# A nanobody against a Methylobacterium DUF6894 domain-containing protein

Target sequence: MRSRRLSIGAVMPRYFFHVFDSDACHDHEGKELPNWQAAQVVAILHMGTILQNNAAEISVGDDWHMDVMNETGILLFRLDFSIVRSAILDQISNKYIYLDSNNKDL

Starting nanobody (VHH): QVQLQESGGGLVQAGGSLRLSCVASGRDADLPSVVWFRQAPGKERKFVAAIFDGTLSYAESVKGRFTISRDNAKNTVHLQMNSLKPEDTAVYYCHSFNFDSGEDYWGKGTQVTVSS

Folding the sequences together gives this model.
């Protein structure tokens, strides 16, 4: 009776965090995490550090994403980041080009 | 190979404090990113706090009471736990991440018991 069902030890799932900006950065090793909710927390934390560390280099109009996959290669969720240019921003830019119309040649 | 060892757990009265440590040993035992999880009896492991490349994050339930930090030697991460409550009773695990090398490691856990 000593052994209730023999626990094989908690085999934690692995999750893979692929980053796609100008380059694809594939996560070949993955990370052991208890569940997909923990993987979501880690993904958000990782995205946050990427954004913070590159804040001066990210520009209006940039986008990139992170894919989180399980061990069987199924996409569980994607984190998207984008800075969408508004029409008003385009109008402001055109206004300044026009106001600088006495600038020299092309 | 890297091994993680948690320490600093124990029994403490509600309102008290404990300081947990997660120490990496072995070759190249740096700890660039660490997450603390905790597991109460019969529950799943839940996020507590993280230090990710210098950025700190906390679960709402511990914000203002717990502080994560890393030693200058960079092989040890601490979790300072103040104003402890009975619901903080759990086994606390550290998990290290290195997104450059792709390696991750778990510690074996340390028991924290907060009596009312």

Both chains are numbered sequentially, without an antibody numbering scheme. Binding was never measured, and all structures and outcomes here are computed predictions.

The site combined a helical surface of the target with neighbouring loops. Along the helical part, the binder's framework residues Phe37 and Phe47 lay against target Ala38 and Val41, while CDR2 reached target Leu45, His46 and Gln52. CDR3 and framework Trp106 covered the target's loops around Arg14 and Lys31 to Pro34.

## CDR2 and the CDR3 salt bridge

With G54S and T55N in CDR2, the binder was predicted to outperform the starting design. Gly54 had made no lasting contact, whereas the new serine hydrogen-bonded to target Gln52, and Asn55 kept the bond that threonine had made to that glutamine. Binder Asp53 also gained a hydrogen bond to target Asn53. Small polar groups appeared to suit these target amides, although neither substitution was tested alone. Both were carried forward.

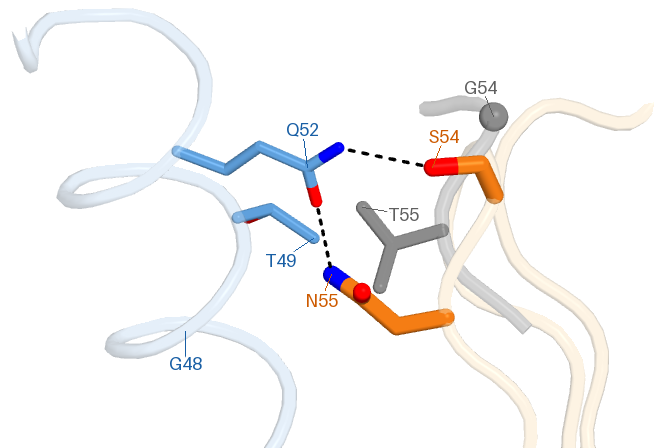
G54S and T55N near target Gly48, Thr49 and Gln52, with old side chains in gray, new ones in orange and target residues in blue. Here and below, any dashes link polar atoms that lie close in one sampled model; some don't hold up in repeat predictions, and the text doesn't count them.

The prediction for F52L with D104K was much weaker binding than in the best design so far. In CDR2, Phe52 had covered target Val42, Leu45 and His46. In CDR3, Asp104 had formed a salt bridge with target Arg14, rested against Lys31 and hydrogen-bonded to the Glu32 backbone. The mutant could not be placed reliably on the target. Leucine offers less surface and lysine reverses the charge, so either could have been responsible, and neither was kept.

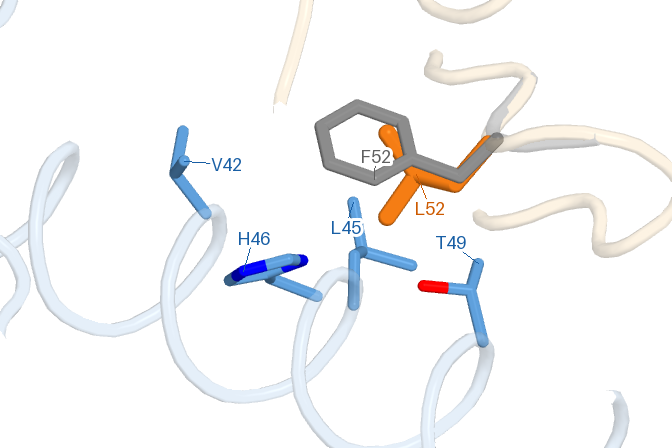
F52L laid onto the earlier design's pose, with target Val42, Leu45, His46 and Thr49.

The next mutant combined S57P in CDR2 with F99Y in CDR3, and modelled binding was greatly diminished. Ser57 had only grazed target Leu45, while Phe99 had packed against target Lys31 and His46. No dependable complex emerged, and the pair was dropped. Proline may have strained the backbone, or the tyrosine hydroxyl may have lacked room.

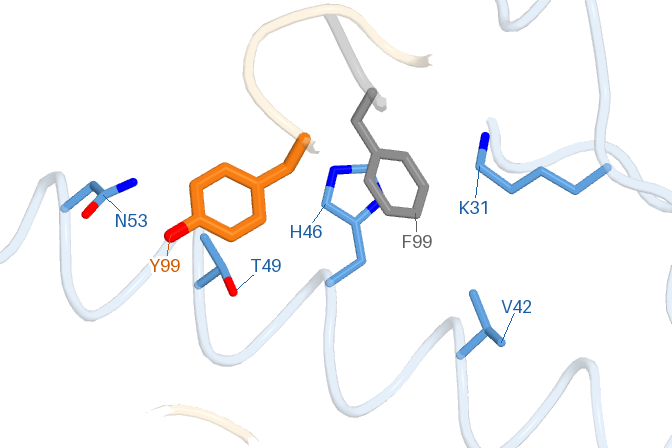
F99Y among target Lys31, Val42 and His46.

Carrying D53H and S54N, the binder fell far short of the best design so far in the prediction. In CDR2, Asp53 had lain against target Thr49 and bonded to Asn53, beside the bond from binder Ser54 to target Gln52. Both replacements can form hydrogen bonds, but they are larger and perhaps did not fit the same geometry. The mutant's position was too uncertain to tell.

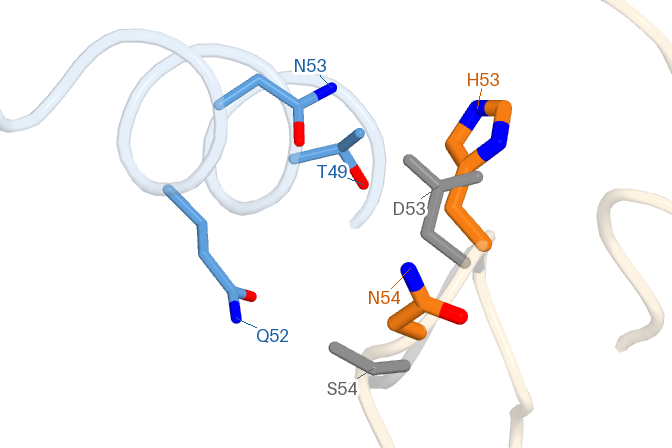
D53H and S54N beside target Thr49, Gln52 and Asn53.

By itself, D104W was expected to make binding far weaker. Tryptophan could not replace the aspartate's salt bridge to target Arg14, and it brought a bulky ring to a position close to target Lys31 and the Glu32 backbone. No convincing binding mode remained. This single substitution showed that the position mattered to the prediction, though it did not separate charge from size.

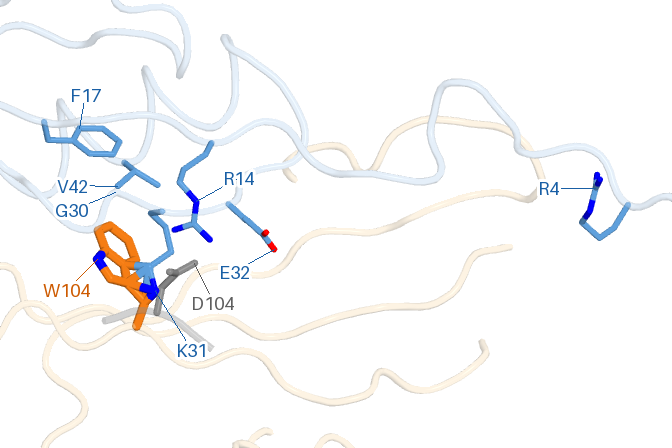
D104W with nearby target residues, including Arg14, Lys31 and Glu32.

N55H was also examined alone, and it diminished predicted binding, though less severely. Binder Asn55 had hydrogen-bonded to target Gln52, as threonine had before it, but the histidine mutant had no trustworthy placement. A rigid imidazole may have been less able to meet that glutamine than either smaller side chain. Asn55 stayed.

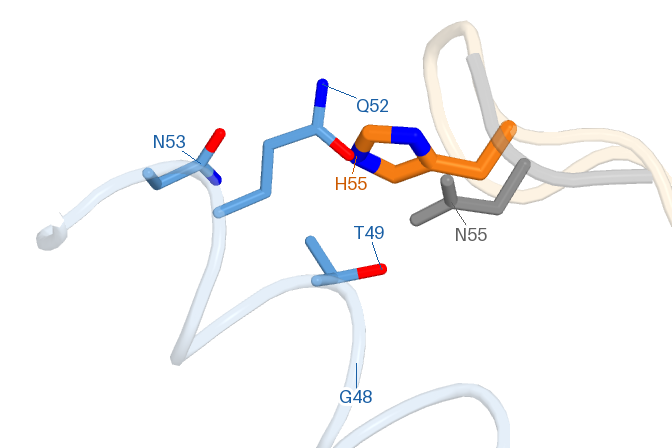
N55H near target Gly48, Thr49, Gln52 and Asn53.

## Around target Leu45 and the polar flanks

With V35I in CDR1 and S57A in CDR2, the modelled binder outperformed the best design so far. Val35 had had no consistent partner, whereas the longer isoleucine just reached target Val42. Ala57 packed against target Leu45, which serine had only brushed. Both changes plausibly improved the match to this nonpolar part of the helix, one by adding a carbon and the other by shedding a hydroxyl. Their separate shares were unknown, and both were kept.

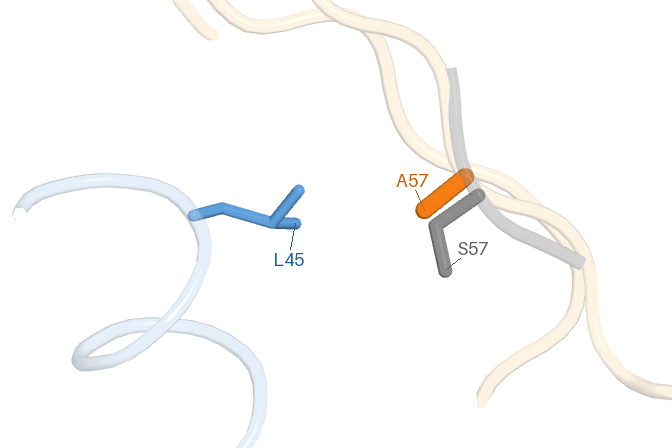
S57A beside target Leu45.

According to the prediction, N55Y with S101V would make binding much weaker than in that updated design. Asn55 had supplied a CDR2 hydrogen bond to target Gln52, and Ser101 in CDR3 had lightly touched target Glu29. The mutant's orientation was unresolved. A poor fit for tyrosine would agree with the earlier histidine result, but the valine could also have contributed.

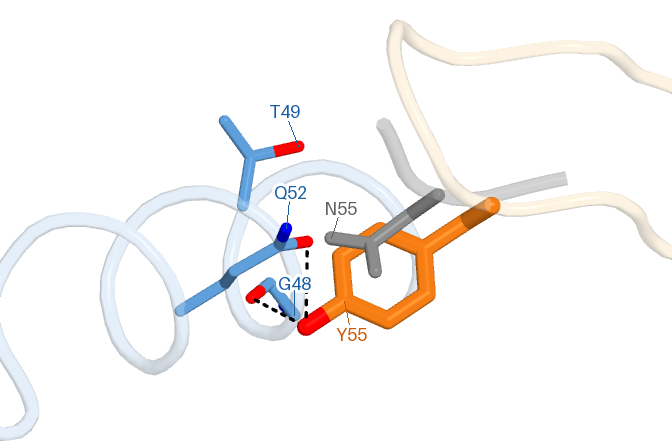
N55Y near target Gly48, Thr49 and Gln52.

A50W was tested next, and computed binding dropped sharply. Ala50, in CDR2, had made only glancing contact with target Leu45. The tryptophan mutant yielded no reliable complex, possibly because the indole crowded the helix or the binder's own neighbouring side chains. A light contact need not mean that there is space to fill.

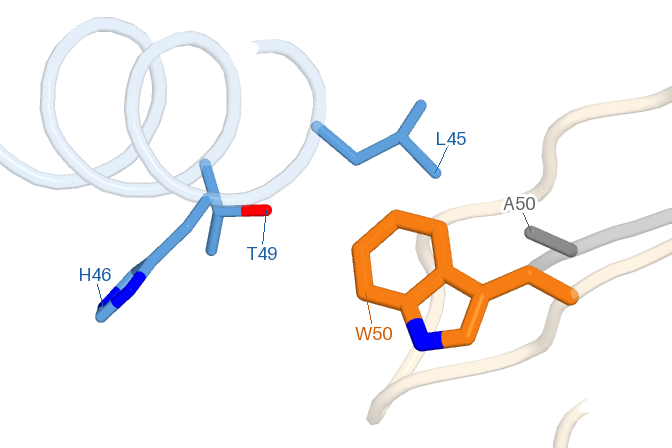
A50W with target Leu45, His46 and Thr49.

With D53S and D104Y in place, the binder was predicted to underperform the best design so far by a wide margin. The mutant lacked both the CDR2 aspartate that had met target Thr49 and Asn53 and the CDR3 aspartate paired with target Arg14, and it could not be positioned with confidence. The effect of D53S was not isolated, but lysine, tryptophan and tyrosine at binder position 104 had all accompanied large losses, consistent with a need for a compact acid.

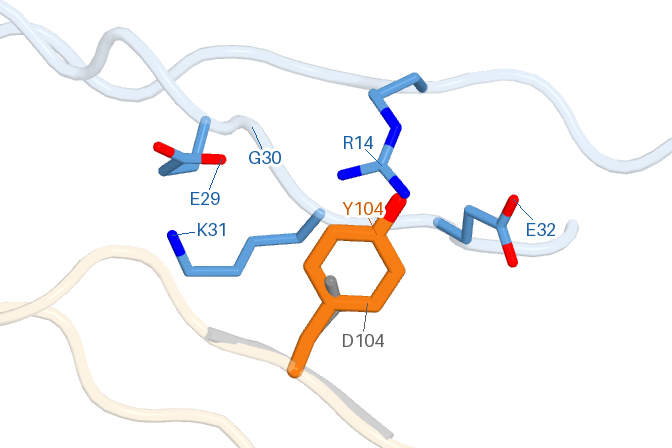
D104Y overlaid on the earlier design's pose, with target Arg14 and Glu29 to Glu32.

## CDR3 around target Lys31

Together, H95R and F99Q in CDR3 were expected to weaken binding greatly. His95 had skimmed target Glu32 and Leu33, and the Phe99 ring had lain against target Lys31 and His46. The new contacts could not be established. Glutamine may have given up useful flat packing surface, while arginine may have been too long, or unwelcome near the target's basic residues. Both were discarded.

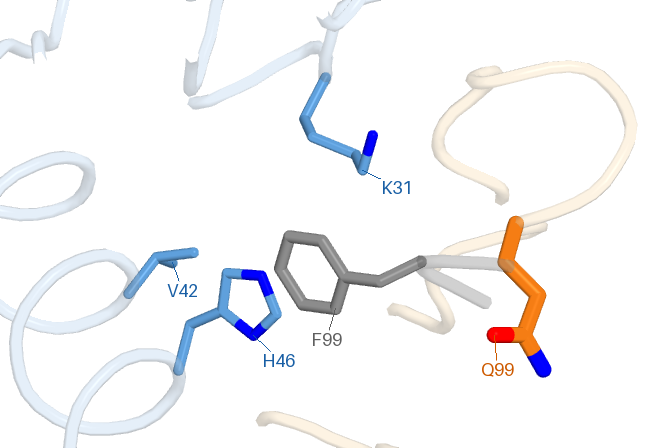
F99Q laid onto the earlier design's pose, with target Lys31, Val42 and His46.

The following mutant carried F97L, which enhanced predicted binding over the best design so far. In CDR3, leucine packed against target Lys31 and Val42 just as phenylalanine had, and binder Phe99 gained contact with target Phe17. The partners of position 97 therefore did not explain the gain, but a smaller hydrophobic side chain may have let the nearby ring settle more favorably. Leu97 was carried forward.

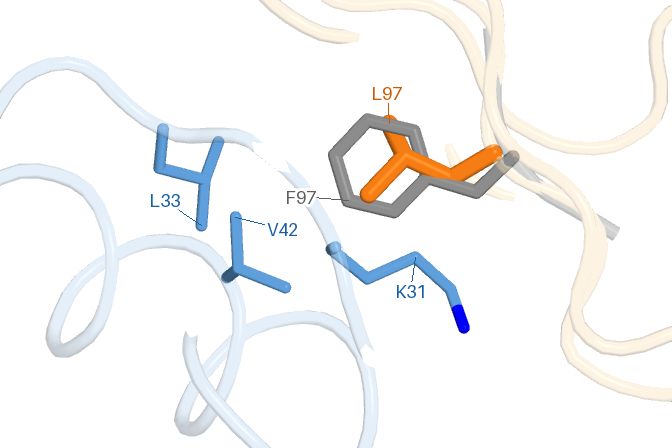
F97L among target Lys31, Leu33 and Val42.

With the reversions S54G and L97F, the binder did far worse in the model than the best design so far. Phe97 still met target Lys31 and Val42, but Gly54 lost the hydrogen bond to target Gln52. Also gone were the bonds from binder Asp53 to target Asn53 and from the binder's Gly102 backbone to target Lys31, along with Ala57's packing against target Leu45. New contact between binder Phe99 and target Val42 did not compensate. Undoing F97L presumably explained part of the loss, and its size suggested that Ser54 also helped to hold CDR2 in place.

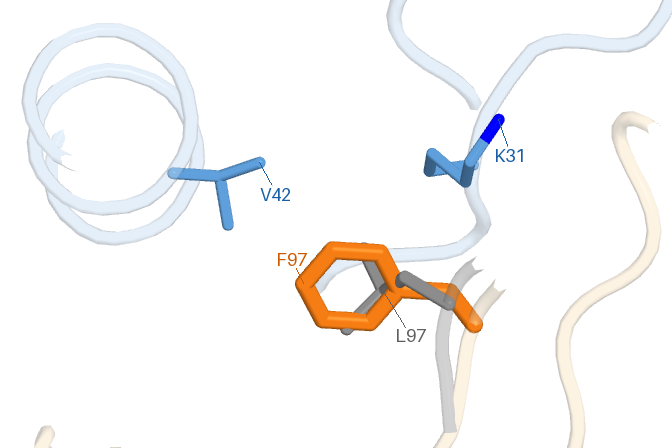
L97F beside target Lys31 and Val42.

The calculation for I35T with G102L pointed to much weaker binding. Ile35 in CDR1 had made marginal contact with target Val42, and Gly102 in CDR3 had bonded to target Lys31 through its backbone. No well-defined complex was obtained. Glycine permits backbone shapes that leucine disfavors, so the loop may have been distorted, although the smaller, more polar threonine could not be excluded as a cause.

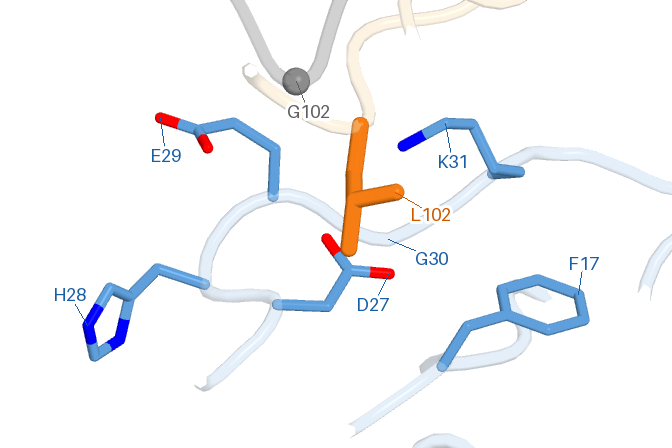
G102L overlaid on the earlier design's pose, with target Phe17 and Asp27 to Lys31.

## The aromatic residues beside target His46

F52Q was examined on its own, and predicted binding was strongly diminished. Phe52 in CDR2 had spread across target Val42, Leu45, His46 and Thr49. Glutamine still packed against target Leu45 and added hydrogen bonds to that residue's backbone and to Thr49, while binder Phe99 picked up target Val42. However, binder Asp53 lost its hold on target Thr49 and Asn53, and binder Ala57 no longer packed against target Leu45. The new polar bonds apparently could not replace a broad ring that also supported neighbouring contacts.

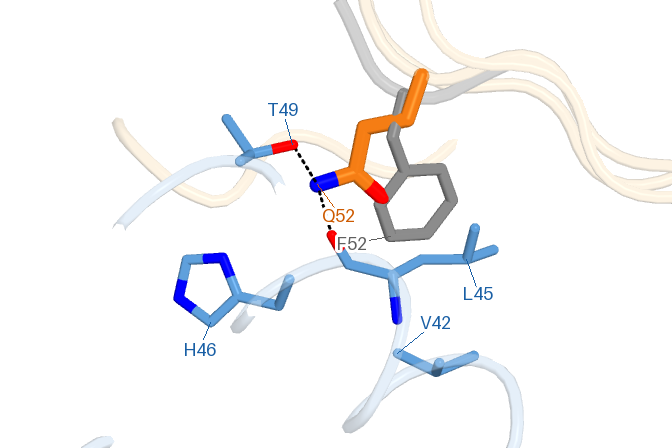
F52Q with target Val42, Leu45, His46 and Thr49.

With F99V in CDR3, the binder was predicted to trail the best design so far by a long way. Phenylalanine had spanned target Phe17, Lys31 and His46, whereas valine retained only His46. Being hydrophobic was seemingly not enough here, since the short, branched side chain lacked the ring's reach. Phe99 was retained.

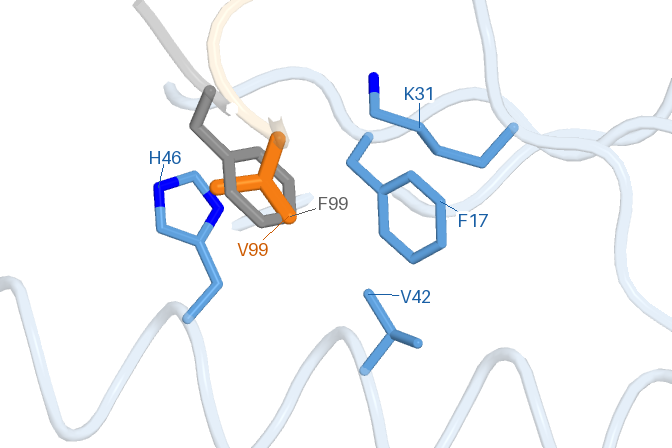
F99V among target Phe17, Lys31, Val42 and His46.

## The whole interface

The best design overall carried V35I, G54S, T55N, S57A and F97L. Its predicted binding was far better than that of the starting nanobody, and its interface was modelled with confidence.

Final sequence: QVQLQESGGGLVQAGGSLRLSCVASGRDADLPSVIWFRQAPGKERKFVAAIFDSNLAYAESVKGRFTISRDNAKNTVHLQMNSLKPEDTAVYYCHSLNFDSGEDYWGKGTQVTVSS

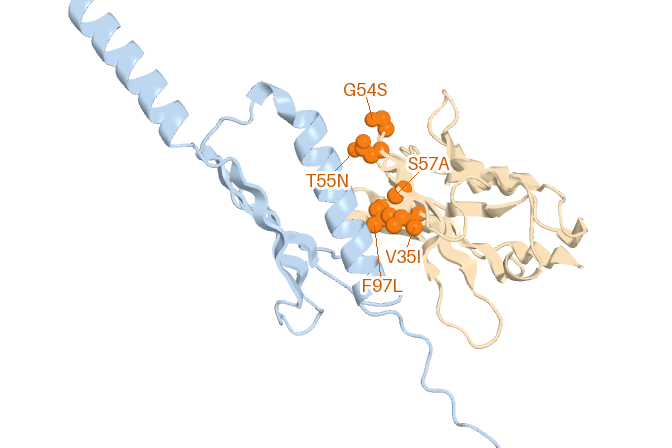
The final complex, with the target in pale blue, the binder in pale orange and side chains that differ from the start as orange spheres.

Against the target's helical surface, the predictions favored a phenylalanine at binder position 52 and modest nonpolar side chains nearby: Leu97, and Ile35 with Ala57. Toward target Gln52 and Asn53, they favored compact hydrogen-bonding residues, namely the binder's Asp53, Ser54 and Asn55. On the loop side, they favored an acid at binder position 104 to pair with target Arg14, a phenylalanine at 99 to span target Phe17, Lys31 and His46, and possibly a glycine at 102. The binder's framework residues Phe37, Glu44, Arg45, Phe47 and Trp106 also made contact but were never varied.

The clearest changes to avoid in the binder, each predicted to hurt on its own, were tryptophan at 50 or 104, histidine at 55, and trading the ring at 52 for a polar glutamine or the ring at 99 for a short valine.